# Substitutions in a nanobody against a DUF6017 domain

A lone tyrosine is the only aromatic residue in the site, which spans an N-terminal loop and neighbouring helical surfaces. The target was a DUF6017 domain-containing protein from Eubacteriales, possibly one domain of it, and the binder was a nanobody.

Target: MDRIELTDAYREIIKENIEYDCMVSRYGKERLDETMELMLEVVLSKRPYIRIAGDDFPREVVKGRFLKINSGHLEYVFDCIDKNTTKVGNIKAYLMAALYNAPATMDSYYRAEVNHDLYGC

Starting nanobody: QVQLQESGGGLVQPGGSLRLSCAASGSINSLTIVGWYRQAPGKQREPVAISQDEDRKRYAEPVKGRFTISRDNAQNKVYLQMNSLKPEDTAVYYCWLDDISTTDPSWGQGTQVTVSS

All structures and outcomes here were computed from models of the interface, not measured. Numbering runs sequentially along each chain, without an antibody scheme. Each round altered the parent sequence, meaning the best nanobody so far.

## Round 1: I33->V

I33, in CDR1, packed against the target's Y10. The I33->V mutant was predicted to bind less avidly than the parent sequence. Valine still reached Y10, but binder Y37 lost its hold on target A9, and binder P47 left target D8. The shorter side chain may have let the nanobody settle differently.

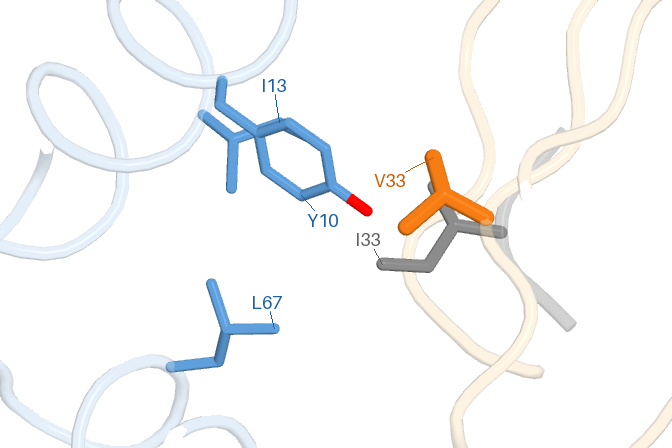
I33->V near target Y10, I13 and L67, with the old side chain gray, the new one orange and target residues blue. Throughout, dashed lines are the polar contacts of just the one model drawn; the text goes by what most predictions agree on, which may be fewer bonds.

## Round 2: R58->K

R58, in CDR2, formed salt bridges with target E12 and E16 and a hydrogen bond to the E12 backbone. With R58->K, modelled binding was looser. Lysine kept both salt bridges but dropped the backbone bond, and framework contacts with target D8 and A9 were lost. Charge alone apparently could not replace arginine.

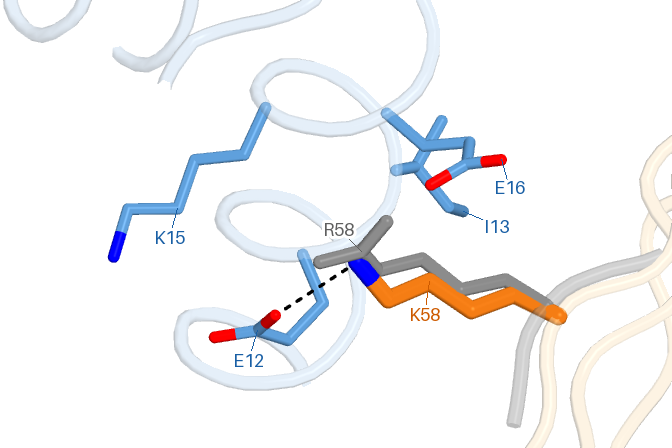
R58->K near target E12, I13, K15 and E16.

## Round 3: I50->Y + I100->L + T103->V

I50, in CDR2, lay against target A9 and I13. In CDR3, I100 touched target E60 and K63 and bonded through its backbone to R59, as T103 did to target R3. Together, the substitutions left predicted affinity about the same, and the parent stayed. Y50 lost target A9, while L100 gave up its backbone bond but reached target L67, and V103 added packing on target K46. Gains and losses may have cancelled.

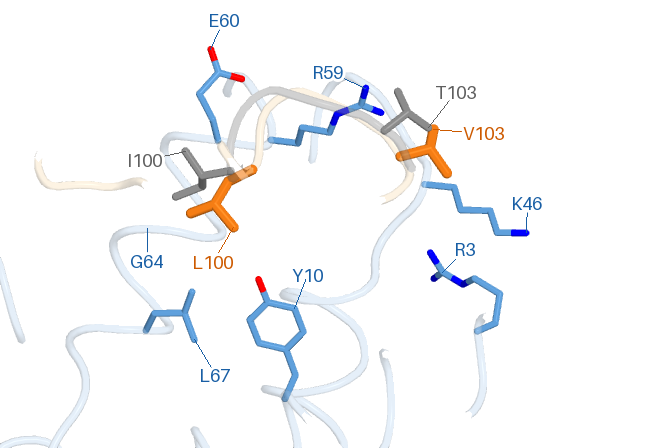
I100->L and T103->V near target R3, K46, R59, E60 and L67.

## Round 4: I33->L

This round returned to I33 and its contact with target Y10. For the I33->L variant, the computed interface bound less well. Leucine touched both Y10 and I13 of the target, yet binder Y37 and P47 lost the same contacts as in round 1. Those had also gone in round 3 at no net cost, so the contacts do not fully explain the decline.

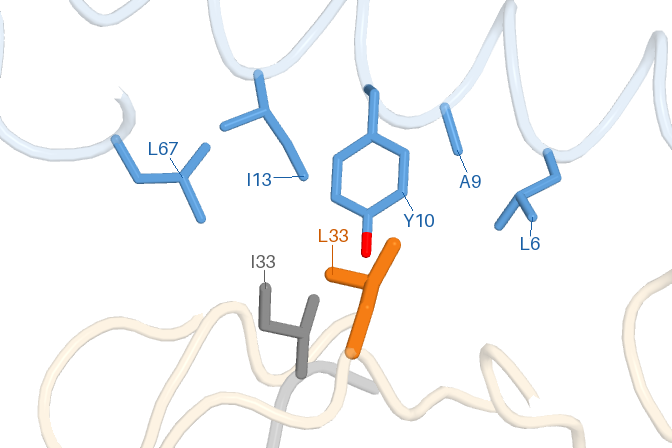
I33->L near target L6, A9, Y10, I13 and L67.

## Round 5: Q52->K + D99->Q + S101->T

Q52, in CDR2, packed against target I13 and hydrogen-bonded to N17. In CDR3, D99 had no steady partner, and the S101 backbone bonded to target R59. Against the parent sequence, this variant ranked far lower for predicted binding. It found no reliable placement on the target. Losing the glutamine's hydrogen bond is one possibility, but no single substitution can be blamed.

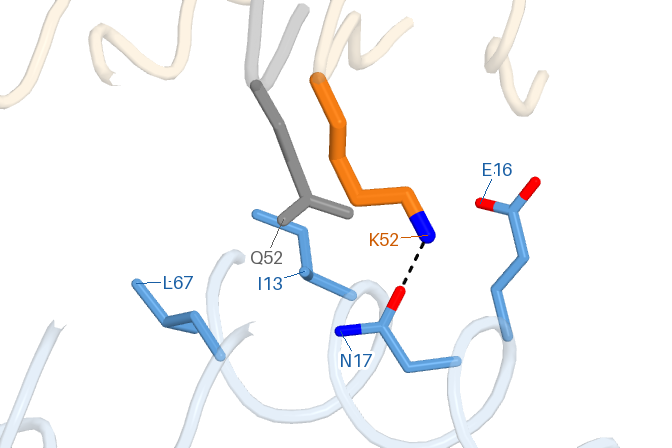
Q52->K near target I13, E16, N17 and L67.

## Round 6: W96->F

W96, at the base of CDR3, covered target L6 and A9. W96->F seemed to diminish predicted affinity sharply. Phenylalanine reached only L6, and binder P47 and W107 lost target A9 and E5, respectively. The larger indole probably filled a hydrophobic space that a single ring could not.

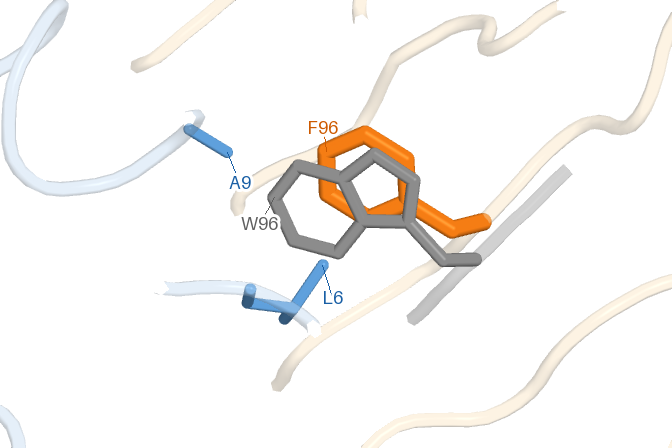
W96->F near target L6 and A9.

## Round 7: I50->T + D99->G + P105->G

I50 touched target A9 and I13, D99 lacked a steady contact, and P105, in CDR3, rested on target D2, R3 and L6. The triple mutant was expected to bind less avidly than the parent sequence. T50 kept only I13, and G105 merely grazed target M1 and L6. A new backbone bond from G99 to target K63 apparently did not offset the thinner packing, and two glycines may also have loosened the loop.

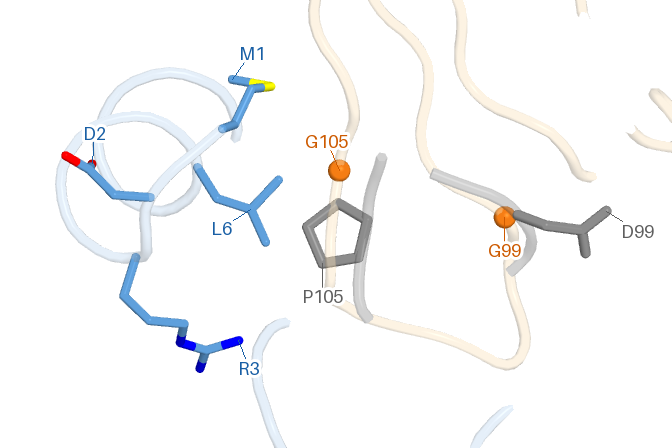
P105->G and D99->G, with target M1, D2, R3 and L6.

## Round 8: I33->V + R58->T + T102->E

I33 sat against target Y10, R58 paired with target E12 and E16, and the backbone of T102, in CDR3, bonded to target R3 and R59. With these three substitutions, modelled binding was tighter, and the variant became the parent sequence.

V33 only brushed target Y10 and I13, T58 kept the packing without the salt bridges, and E102 kept both backbone bonds. A glutamate near two arginines could be favourable, but no new salt bridge appeared. The contacts do not explain the gain, and I33->V alone had been unfavourable.

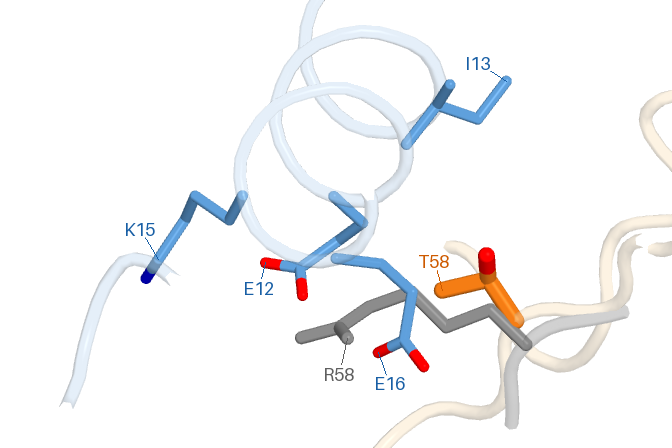
R58->T near target E12, I13, K15 and E16.

## Round 9: P105->Y

P105 now lay against target M1, D2, R3 and L6. The P105->Y substitution increased predicted affinity and was carried forward. Tyrosine packed against target R3, I4 and L6 and hydrogen-bonded to R3 and the I4 backbone. Binder Y37, R45 and W107 also gathered around I4. This new hydrophobic cluster probably outweighed the bonds that binder D98, E102 and T103 lost with target R3.

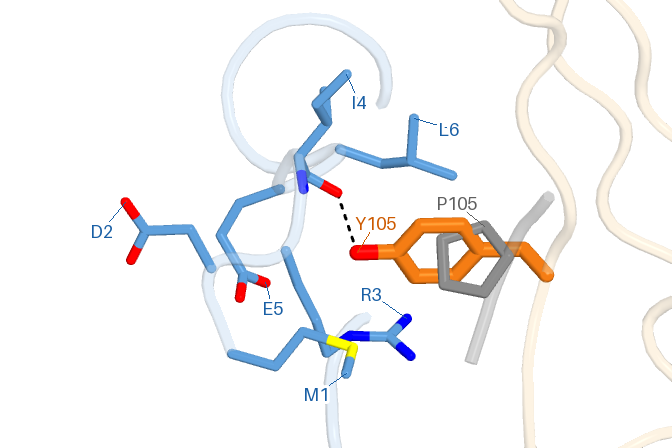
P105->Y beside target residues M1 through L6.

## Round 10: T58->Q

T58 packed against target E12 and E16. For the T58->Q variant, the computed interface bound better, making it the new parent sequence. Glutamine touched target I13 and E16 and restored the hydrogen bond to the E12 backbone. Arginine had made that bond and lysine had not, which suggests that reaching the backbone mattered more here than positive charge.

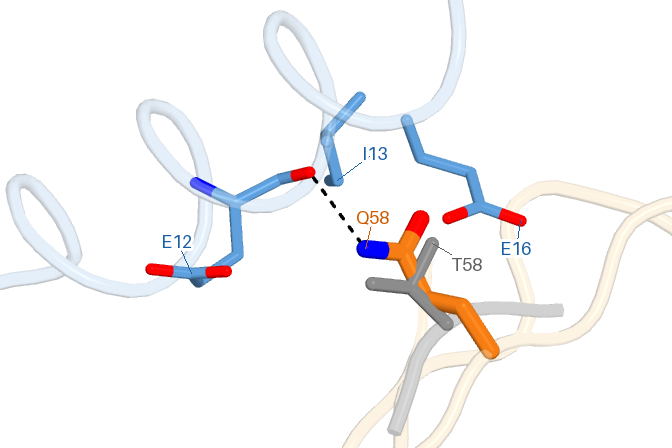
T58->Q near target E12, I13 and E16.

## Round 11: Y105->S

Y105 packed against target R3, I4 and L6, with hydrogen bonds to R3, E5 and the I4 backbone. Compared with the parent sequence, Y105->S ranked far lower for predicted binding. Serine scarcely reached target M1 and L6, and binder Y37 lost its packing on target I4 and its bonds to the E5 and A9 backbone. A hydroxyl without the ring's reach and surface was apparently not enough.

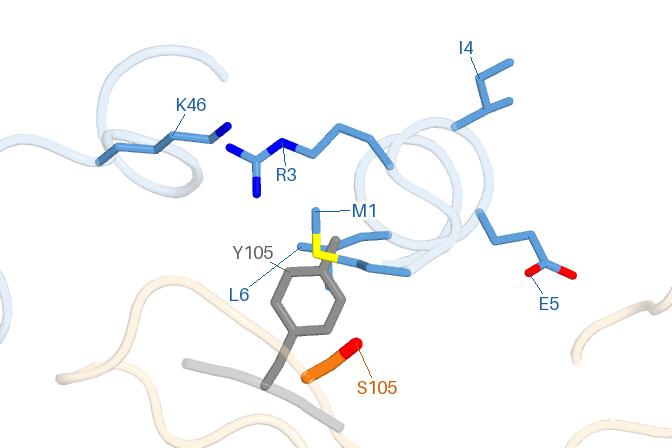
Y105->S near target M1, R3, I4, E5, L6 and K46.

## Round 12: Q58->V + W96->I + Y105->D

Q58 bonded to the target's E12 backbone, W96 covered target L6 and A9, and Y105 held the target's N-terminal loop. The combination seemed to cut predicted affinity severely, and the model gave no dependable binding orientation. Removing two aromatics and a hydrogen-bonding amide plausibly stripped away too much, although their shares cannot be separated.

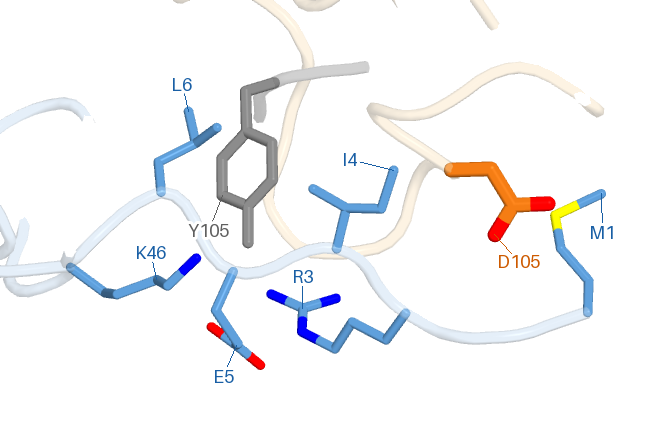
Y105->D, laid onto the parent's pose, near target R3, I4, E5 and L6.

## Round 13: Y105->G

The parent's Y105 lay across target R3, I4 and L6. The Y105->G mutant was predicted to bind far less avidly. Glycine made only a backbone-to-backbone bond with target M1, and binder Y37 and R45 both left target I4. As with serine, the cluster around I4 appeared to depend on the ring.

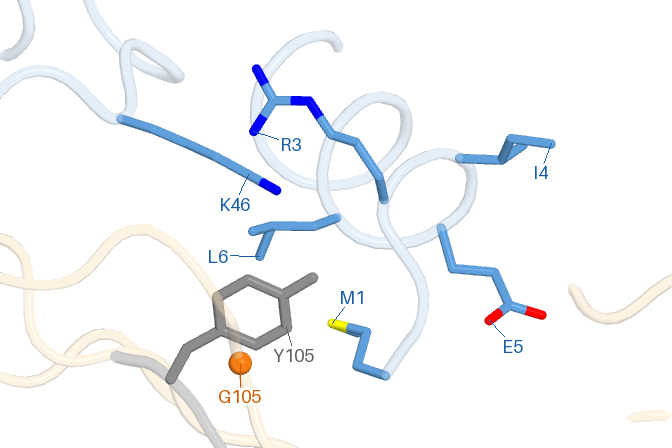
Y105->G near target M1, R3, I4, E5, L6 and K46.

## Round 14: S101->M

By now S101 made only glancing contact with target E60. With S101->M, modelled binding was looser. Methionine packed against E60, with no other contacts gained or lost. The contacts leave the decline unexplained, though a hydrophobic side chain may be a poor neighbour for a carboxylate.

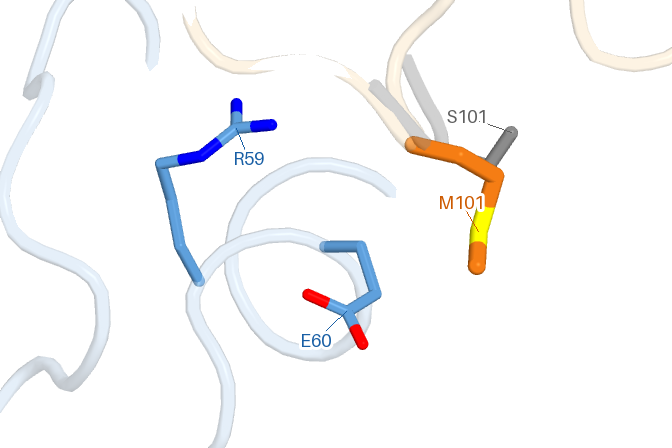
S101->M near target R59 and E60.

## Round 15: K57->L

K57, in CDR2, only skirted target E16. The K57->L substitution did not appreciably alter predicted affinity, so the parent was retained. Leucine was just as peripheral, suggesting that this side chain contributed little.

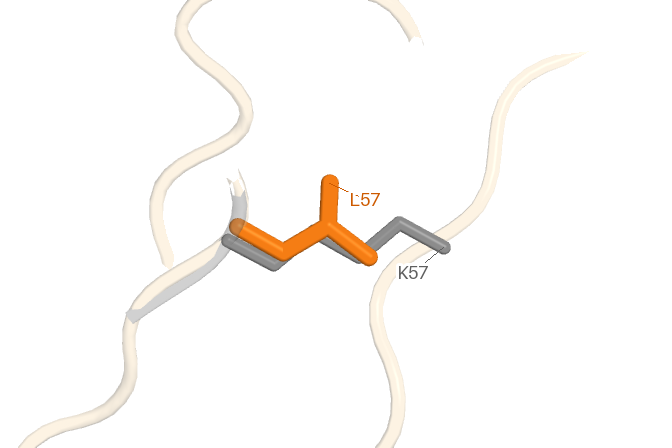
K57->L, with no target residue close enough to be drawn.

## Round 16: D98->V

D98, in CDR3, packed against target L6 and Y10, hydrogen-bonded to Y10 and formed a salt bridge with target K63. For the D98->V variant, the computed interface bound far less well. Valine made neither polar interaction and hardly touched L6 or Y10, while binder Y37 and R45 slipped off target I4. The carboxylate had probably anchored CDR3 by linking two parts of the target.

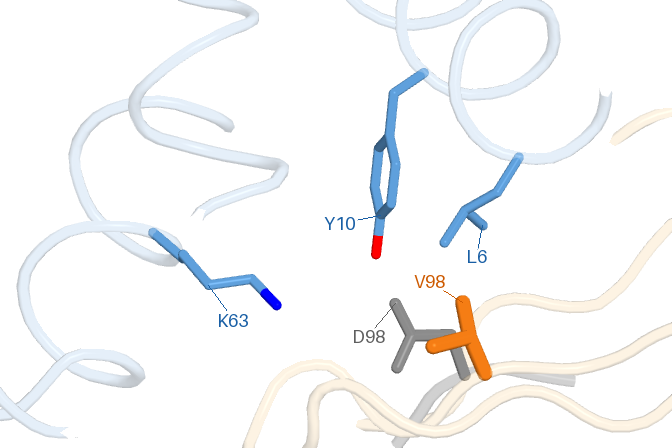
D98->V near target L6, Y10 and K63.

## What this target wants from a binder

The best design came from round 10 and carried I33->V + R58->Q + T102->E + P105->Y. It had a confidently modelled interface and ranked far above the start for predicted binding.

Final nanobody: QVQLQESGGGLVQPGGSLRLSCAASGSINSLTVVGWYRQAPGKQREPVAISQDEDRKQYAEPVKGRFTISRDNAQNKVYLQMNSLKPEDTAVYYCWLDDISETDYSWGQGTQVTVSS

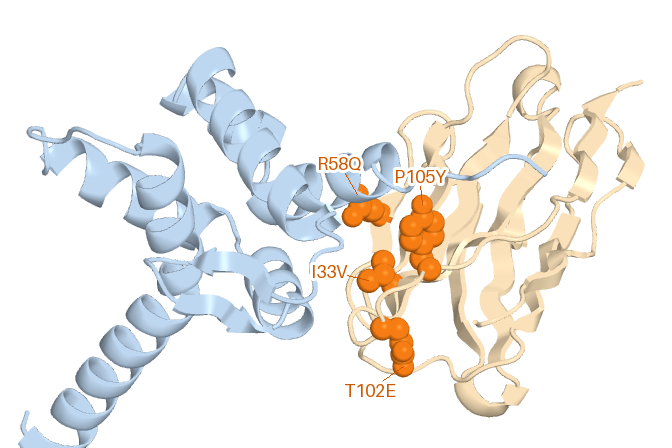
The final complex, with the target pale blue, the nanobody pale orange and side chains that differ from the start as orange spheres.

The predictions favour three CDR3 anchors: tryptophan at 96 over target L6 and A9, aspartate at 98 between target Y10 and K63, and tyrosine at 105 against the target's N-terminal loop. Binder Y37, R45, Y94 and W107 complete the packing around target I4.

In CDR2, they favour a long hydrogen-bond donor such as glutamine at 58, reaching the target's E12 backbone. Binder I50 and Q52 cover target I13, and Q52 bonds to target N17, but neither was varied alone. V33 and E102 were adopted only as part of a group, so their individual value is uncertain. Position 57 tolerated leucine.

The models argue against shrinking the aromatics at 96 or 105, replacing the carboxylate at 98 with a hydrophobic group, or placing methionine at 101. Even conservative substitutions at 33 and 58 lowered predicted binding in the starting design, so chemical similarity was no guarantee of a fit.